The target is a class I SAM-dependent methyltransferase from Archaea, or possibly one domain of it: MDYDIIFNSYNSLHEEEQLKKLDLISAFLKVNKSDKLLDIGSGTGISTDFFDCFSVGIDPSFNMLRLSKGYRINAFAESLPFKDNSFDIILALTSIHNFNNVDLAIEEIKRISKTNSKIVITLLKKSPKFSSIKKKLLSNFKFKTLEEERDVIFYKI

The starting binder is a nanobody, numbered sequentially along its chain: EVQLQESGGGLVQAGGSLRLSCAASGSDFSLLMFGWYRQAPGKQREVVAVISISGYTAYVDSVKGRFTISRDNAKNTVYLQMNSLKPEDTAVYYCNVQEFGDNGGEEWGKGTLVTVSS

Modelled complex:
Amino acid sequence: MDYDIIFNSYNSLHEEEQLKKLDLISAFLKVNKSDKLLDIGSGTGISTDFFDCFSVGIDPSFNMLRLSKGYRINAFAESLPFKDNSFDIILALTSIHNFNNVDLAIEEIKRISKTNSKIVITLLKKSPKFSSIKKKLLSNFKFKTLEEERDVIFYKI
Amino acid sequence: EVQLQESGGGLVQAGGSLRLSCAASGSDFSLLMFGWYRQAPGKQREVVAVISISGYTAYVDSVKGRFTISRDNAKNTVYLQMNSLKPEDTAVYYCNVQEFGDNGGEEWGKGTLVTVSS
């Protein structure tokens, strides 16, 4: 955990919520230095840089990808610019409700994930799309779930 | 190495309460992240609740509002307060710990049996 990033982000409500979720996720997601992590809907990169491994962040917004550290790609979740079986860990924190086509994004996640990959997706409970996205996630993955204050955490580890 | 000692299981009537304890030793408690898991007969082990280093918590839907995970850093202990117990809560409950950082490891407790009778 990078305490300097956490301290400097205390004045942003969105970044504070992301750090809270990452802190919770770290209680059950084991990350090795050799792991290759994809962060879908990475925004400012807080979630992308949180774990100590090689990581790549993607976001469709150039304004959200202004951090110069690590690998950042301007892309949509529905068409990921990666080869099949590329990543050990997939994160999508409070981002899936903003995808244009959740079904296509799920197919892309499956395609770029290695066998036995770890996947963690969080979904805002107050999203109007909550029920439909939850059904799609549970029908496509053997996810377990945890509920925190604002999101349901779907995970396979 | 982190070592875990669970206690507080037992037999309780439906609607009753129990508090499970998990004492941790052998590492800096402030760098430890904890979870309670349970395994009912014939079922896979499932997560019940987790608590982060900073004290944030998450719960499986079936226990939310009834169970509370907490940590006492002064006593190096994590608790699971279980209220409004149901027969479906009958299981062996396991404490799980992960140490934060590059040298972090995972350890499991031996488990404590909770039996909820109707």
């Amino acid at each position: 955990m990078d305490y300097d990033i956490i301290f400097n982000s205390y004045n942003s409500l969105h970044e504070e919520e992301q750090l809270k979720k990452l802190d919770l996720i770290s209680a059950f997601l084991k990350v090795n230095k050799s792991d290759k992590l994809l962060d879908i809907g990475s925004g400012t990169g807080i979630s992308t840089d949180f774990f100590d491994c090689f990581s790549v962040g993607i976001d469709p917004s150039f304004n959200m990808l202004r951090l110069s550290k690590g690998y950042r790609i301007n892309a949509f979740a529905e068409s990921l610019p990666f080869k099949d079986n590329s990543f050990d860990i997939i994160l999508a924190l409070t981002s899936i409700h903003n995808f244009n086509n959740v079904d296509l994004a799920i197919e892309e996640i499956k395609r770029i994930s290695k066998t036995n990959s770890k996947i963690v997706i969080t979904l805002l409970k107050k999203s109007p799309k909550f029920s439909s996205i939850k059904k799609k996630l549970l029908s496509n993955f053997k996810f377990k779930t945890l509920e925190e204050e604002r999101d349901v955490i779907f995970y396979k580890i | 190495e982190v070592q875990l000692q669970e206690s507080g299981g037992g037999l309780v009537q439906a609607g009753g309460s129990l508090r499970l304890s998990c004492a941790a030793s052998g590492s800096d408690f402030s760098l430890l992240m904890f979870g309670w898991y349970r395994q009912a007969p014939g079922k896979q082990r499932e997560v019940v609740a987790v608590i982060s280093i900073s004290g944030y918590t998450a719960y499986v839907d079936s226990v939310k509002g009834r169970f509370t995970i907490s940590r006492d850093n002064a006593k190096n202990t994590v608790y699971l307060q279980m209220n409004s117990l149901k027969p479906e809560d009958t299981a062996v409950y396991y404490c799980n710990v992960q140490e934060f950082g590059d040298n972090g490891g995972e350890e499991w407790g031996k488990g404590t049996l909770v039996t909820v009778s109707s």

All structures and outcomes described here were predicted by computer, and none was measured in the laboratory.

The first mutant, Gln98Arg in the binder's CDR3, made the modelled interaction stronger. Gln98 had only grazed the target's Ser26 to Leu29, where a helix gives way to a loop. Arginine lay against Ala27 and hydrogen-bonded to the backbone of Ser26, probably because its long side chain can carry hydrogen-bond donors out to an exposed carbonyl. Although a backbone hydrogen bond between the binder's Arg45 and the target's Lys144 was lost, this mutant became the baseline.

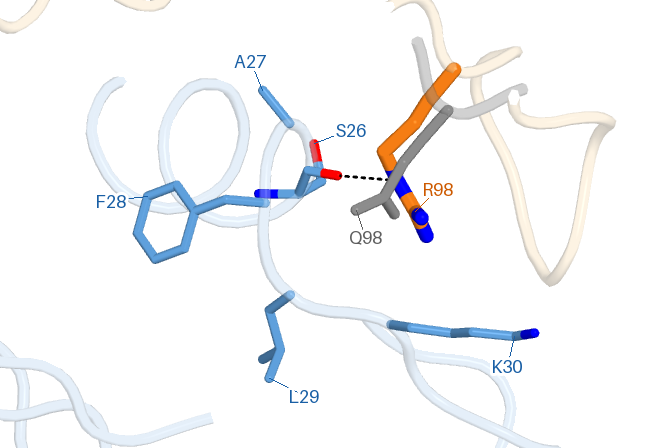
Gln98Arg beside target residues Ser26 to Lys30, with the old side chain in gray, the new one in orange and the target's residues in blue. The close-ups each come from a single predicted structure, whose polar contacts are dashed; the description keeps to bonds found in a majority of the models.

Arg98Tyr gave a far poorer predicted binder than that baseline. Tyrosine rested against the target's Lys30 and kept neither the bond to Ser26 nor the contact with Ala27. A rigid ring seemed unable to follow the path of the flexible arginine, so Arg98 stayed.

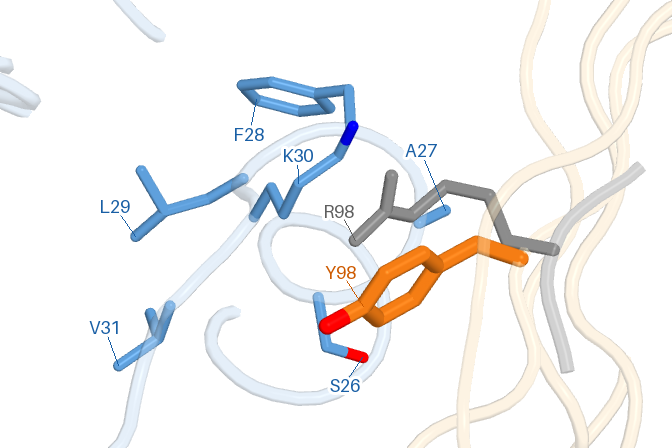
Arg98Tyr with target residues Ser26 to Val31.

With Tyr56Leu+Tyr59Phe, both in CDR2, the modelled interaction was essentially unchanged. Leu56 still touched the target's Lys20 but lost tyrosine's contact with Leu24, while the binder's Val50 picked up a contact with the target's Phe28. Phe59 preserved the hydrogen bond to the target's Glu147, which joins backbone to backbone and needs no hydroxyl. Neither edit was kept.

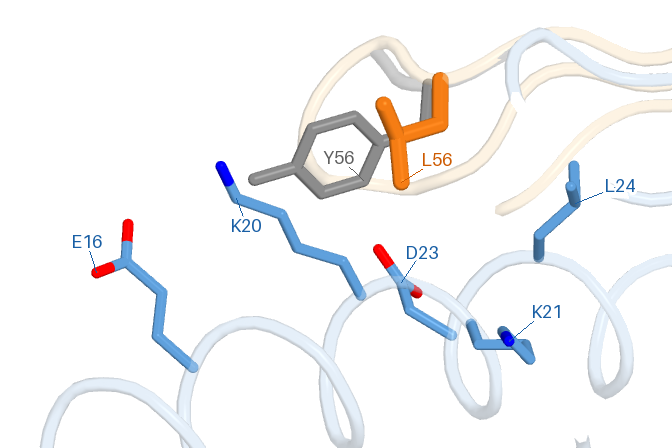
Tyr56Leu with target residues Glu16, Lys20, Lys21, Asp23 and Leu24.

Ala58Ser+Arg98Leu weakened the modelled interaction greatly, and the nanobody could no longer be placed reliably on the target. In the baseline, Ala58 of CDR2 sat between the target's helical Leu24 and Glu148 on a strand. Serine made that side chain polar, and leucine removed the group with which Arg98 bonded to Ser26. Either change could have been responsible, and both were dropped.

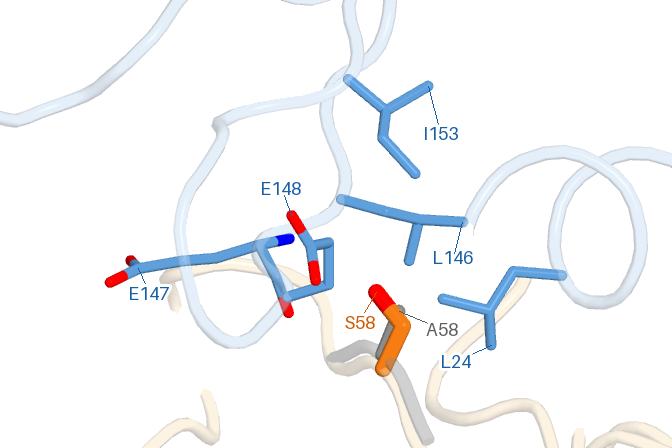
Ala58Ser laid onto the earlier design's pose, with target residues Leu24, Leu146 to Glu148 and Ile153.

The CDR2 mutant Ser52Arg+Ala58His was a much poorer predicted binder, again with no dependable binding geometry. Ser52 had lain against the target's Asp23, and Ala58 against Leu24 and Glu148. Arginine might seem a natural partner for aspartate, but both edits put bulky groups where small ones had been in direct contact. Crowding was a plausible cause, though it could not be assigned to either edit, and the baseline stood.

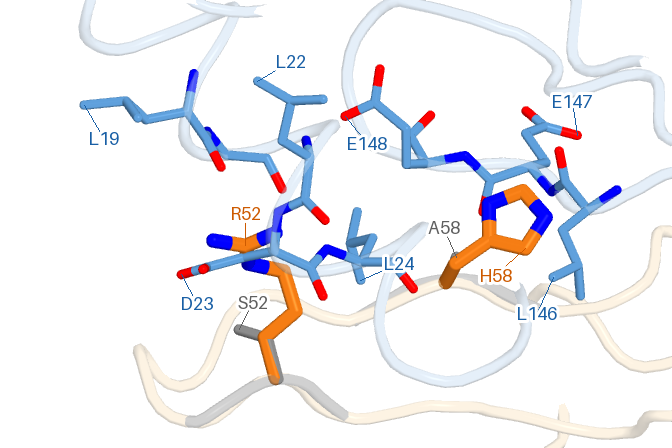
Ser52Arg+Ala58His laid onto the earlier design's pose, with target residues Leu19, Lys20, Leu22 to Leu24 and Leu146 to Glu148.

Ala58Glu alone made the modelled interaction far weaker and left the binder's position uncertain. This mutant showed that position 58 was sensitive in its own right. Glutamate probably needed more room than alanine had occupied beside the target's Leu24 and Glu148, and it also brought negative charge toward an acidic strand. Alanine was retained.

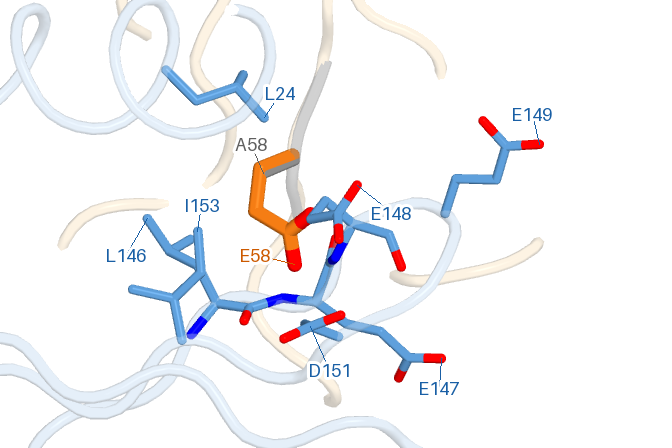
Ala58Glu laid onto the earlier design's pose, with target residues Leu24, Leu146 to Glu149, Asp151 and Ile153.

Val50Leu, in CDR2, was neither a better nor a poorer predicted binder. Valine had been at the edge of contact with the target's Leu24, Ala27, Phe28 and Leu146, and the longer leucine settled against Phe28 and Leu146. This hydrophobic patch accommodated the extra carbon, but closer contact brought no evident benefit, so the edit was not carried forward.

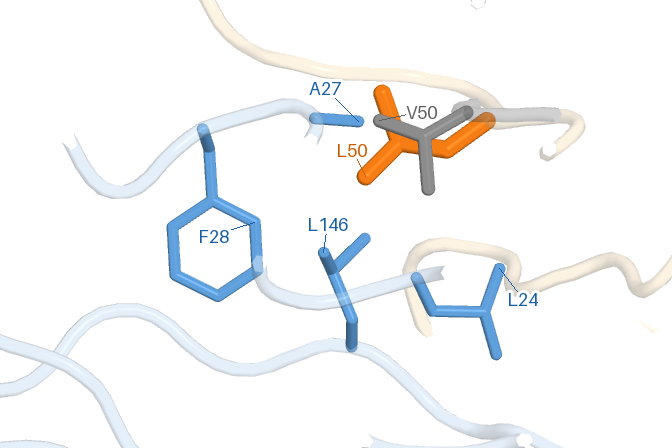
Val50Leu with target residues Leu24, Ala27, Phe28 and Leu146.

The modelled interaction became weaker with Ser52Thr. Where serine had simply touched the target's Asp23, threonine hydrogen-bonded to it and also met Leu24. The binder's Arg98 even gained a bond to the backbone of the target's Leu29. These contacts did not explain the loss, a reminder that a richer-looking interface can still fare worse. Ser52 remained.

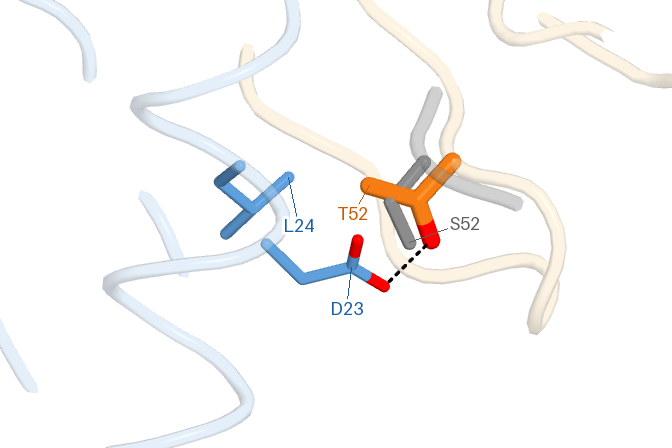
Ser52Thr with target residues Asp23 and Leu24.

Tyr59Phe by itself left the modelled interaction about as strong as before. As in the earlier double mutant, the main chain of residue 59 stayed hydrogen-bonded to that of the target's Glu147. The tyrosine hydroxyl therefore appeared dispensable, but removing it offered no advantage, and the baseline kept Tyr59.

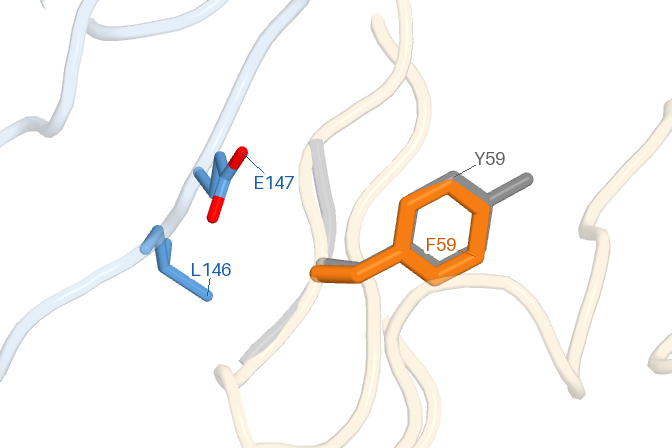
Tyr59Phe with target residues Leu146 and Glu147.

Tyr56Asp also produced a predicted binder on a par with the baseline. Aspartate touched the target's Lys20 and Leu24 just as tyrosine had, without forming a salt bridge to the lysine. Since aromatic, aliphatic and acidic side chains had all been tolerated, position 56 seemed to ask for little in particular. The edit was set aside.

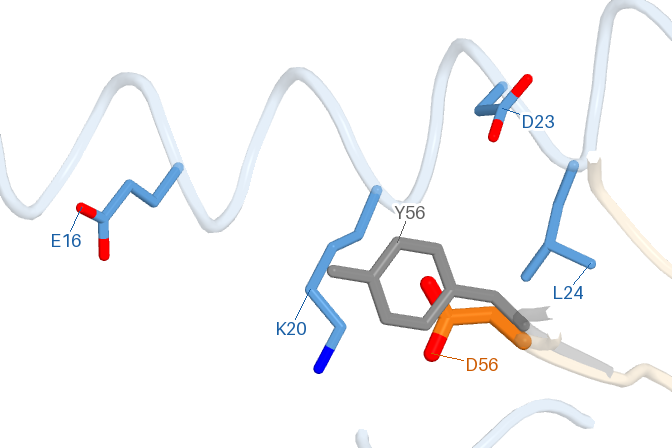
Tyr56Asp with target residues Glu16, Lys20, Asp23 and Leu24.

Reversing a charge with Arg98Glu made the modelled interaction much weaker, and no trustworthy arrangement of the complex emerged. Arginine had lain on the target's Ala27 and bonded to the Ser26 backbone. A carboxylate cannot donate a hydrogen bond to a carbonyl oxygen, which probably made glutamate unsuitable for this end of the helix. It was rejected.

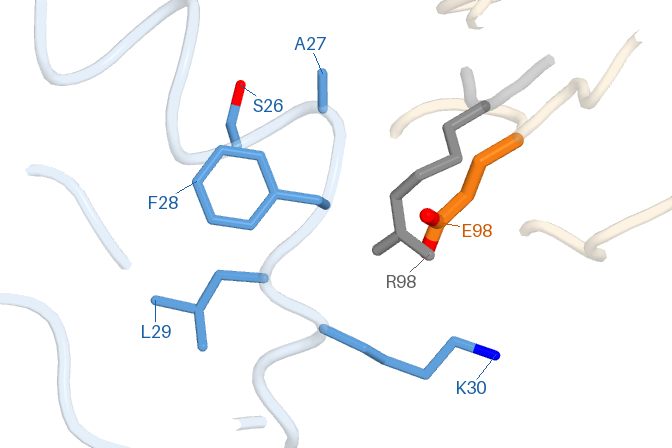
Arg98Glu with target residues Ser26 to Lys30.

Thr57Ile, in CDR2, yielded a poorer predicted binder and was not adopted. Threonine had only brushed the target's Leu24, Glu147 and Glu148, and isoleucine stayed similarly distant from Leu24 and Glu148. The added hydrophobic bulk thus found no real partner. The binder's Arg98 again gained a bond to the target's Leu29 backbone, and the contacts gave no clear reason for the decline.

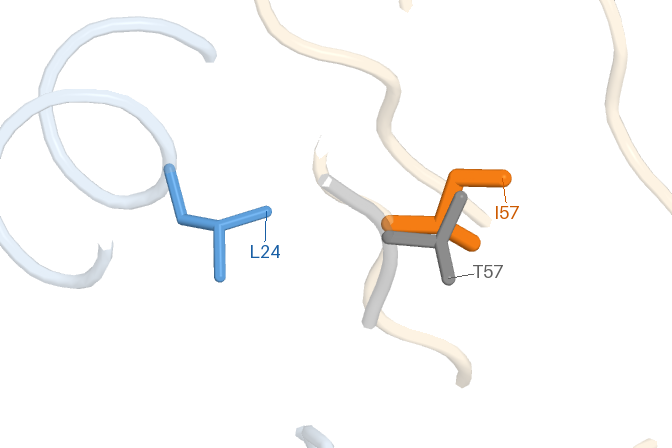
Thr57Ile with target residue Leu24.

Under Arg98Phe the modelled interaction weakened sharply, and the binder's placement became unreliable. Phenylalanine offered plenty of nonpolar surface to replace arginine's contact with the target's Ala27, but its side chain had no donor for the Ser26 backbone. Together with the tyrosine result, this suggested that bulk could not substitute for a well-placed hydrogen bond. Arg98 was kept.

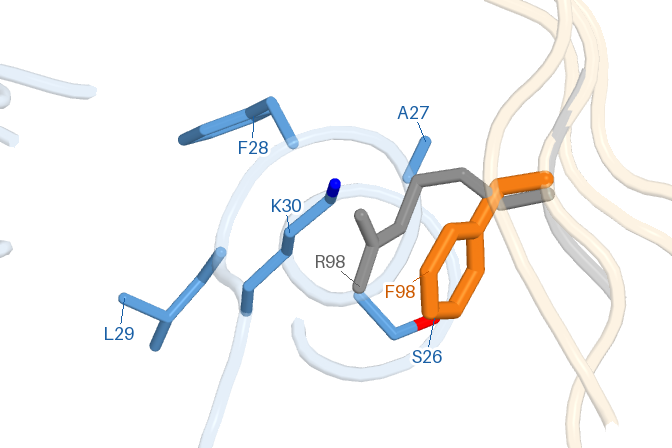
Arg98Phe with target residues Ser26 to Lys30.

Ala58Arg was a far poorer predicted binder, for which no convincing complex was found. A positive charge might have been expected to suit the target's Glu147 and Glu148, yet arginine fared as badly as glutamate had. With both charges failing, the likelier explanation was a shortage of space, or a dislike of any charge, where alanine met Leu24 and Glu148. The baseline was unchanged.

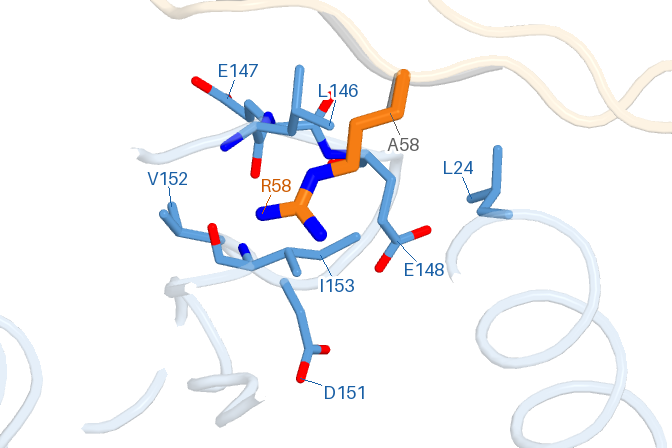
Ala58Arg laid onto the earlier design's pose, with target residues Leu24, Leu146 to Glu148 and Asp151 to Ile153.

Ser54Gly+Gly101Arg strengthened the modelled interaction. In CDR2, Ser54 had hydrogen-bonded to the target's Asp23, and glycine maintained a link to that residue through its backbone. In CDR3, Gly101 had made no consistent contact, whereas arginine reached the backbone of the target's Phe50 and formed a hydrogen bond. The gain could have come from that new bond, from glycine's greater conformational freedom, or from both. The two edits entered the baseline together.

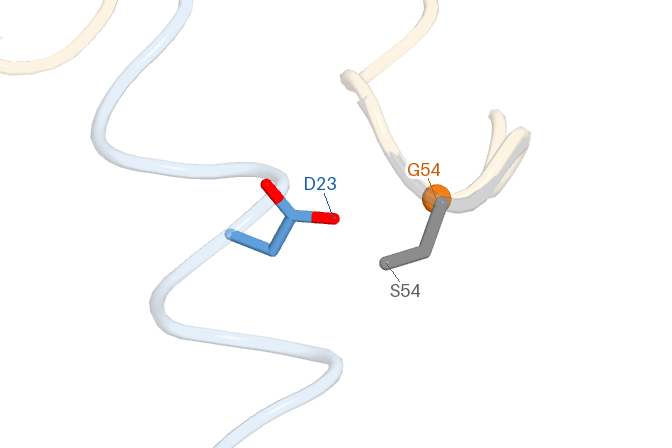
Ser54Gly with target residue Asp23.

Met33Tyr, in CDR1, made a much better predicted binder than this updated baseline. Methionine had lain against the target's Ser26 and Ala27. Tyrosine kept those contacts, extended along the helix to Asp23 and hydrogen-bonded to it, while the binder's Val50 came into contact with the target's Ala27. The fit probably reflected tyrosine's dual character, with a ring to cover small helical residues and a hydroxyl to serve the nearby carboxylate. This mutant became the baseline.

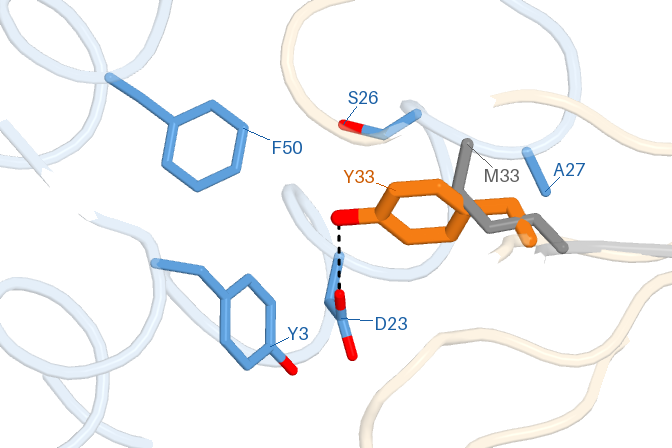
Met33Tyr with target residues Tyr3, Asp23, Ser26, Ala27 and Phe50.

With Arg98Pro, the modelled interaction fell far below that of the new baseline. By then Arg98 was bonding to the backbone of the target's Ala27 and resting on Ala27 and Phe28, and proline kept only a nonpolar contact with Ala27. Elsewhere, the binder's Ala58 and Phe100 gained contacts with the target's Leu24 and Ser26, respectively, while its Tyr56 lost Leu24. The missing hydrogen bond again offered a likely explanation, perhaps compounded by proline's constraint on the backbone. The edit was discarded.

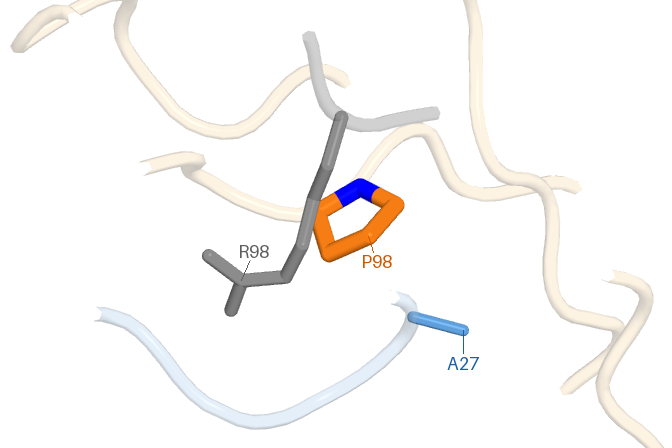
Arg98Pro, with the old binder laid onto the new pose and target residue Ala27 drawn.

The best design overall carried Met33Tyr+Ser54Gly+Gln98Arg+Gly101Arg. It was a far better predicted binder than the starting nanobody, and its interface was modelled with confidence.

Its sequence was: EVQLQESGGGLVQAGGSLRLSCAASGSDFSLLYFGWYRQAPGKQREVVAVISIGGYTAYVDSVKGRFTISRDNAKNTVYLQMNSLKPEDTAVYYCNVREFRDNGGEEWGKGTLVTVSS

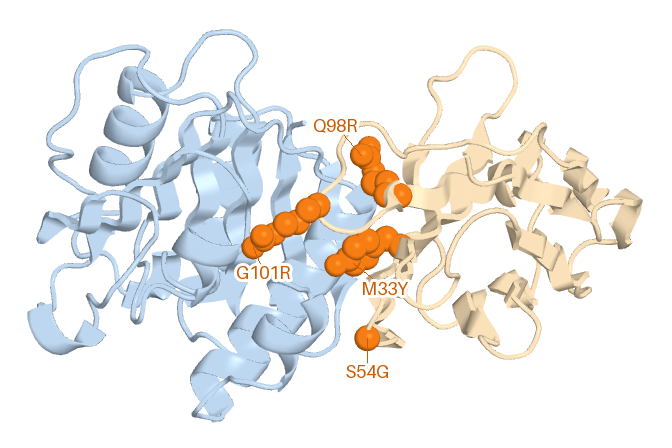
The whole final complex, with the target in pale blue, the binder in pale orange and the side chains that differ from the start as orange spheres.

Taken together, the predictions favored a binder that covered the target's helix from Lys20 to Phe28 and met its polar groups with hydrogen bonds. Tyrosine was preferred over methionine at binder position 33, where it covered Ser26 and Ala27 and joined the binder's Ser52 and the Gly54 backbone in bonding to the target's Asp23. Position 98 called for arginine, apparently as a long, flexible donor for the backbone at the helix end.

Further contacts flanked this helix in the final model. On one side, the binder's Ile53 touched the target's Tyr3, Phe100 lay against Tyr3 and Phe50, and Arg101 bonded to the backbones of Met1 and Phe50, although Arg101 was only ever introduced together with Gly54. On the other, the binder's Val47 touched the target's Leu146, and Ala58 touched Glu148. The target's Glu147 made a backbone hydrogen bond with the binder's Tyr59 and a salt bridge with its Lys64.

The predictions favored keeping a small alanine at binder position 58, serine at 52 and threonine at 57, while positions 50, 56 and 59 tolerated the substitutions tried without gaining from them. Above all, they argued against large, charged side chains at 58, and against trading Arg98 for an aromatic, acidic or proline residue.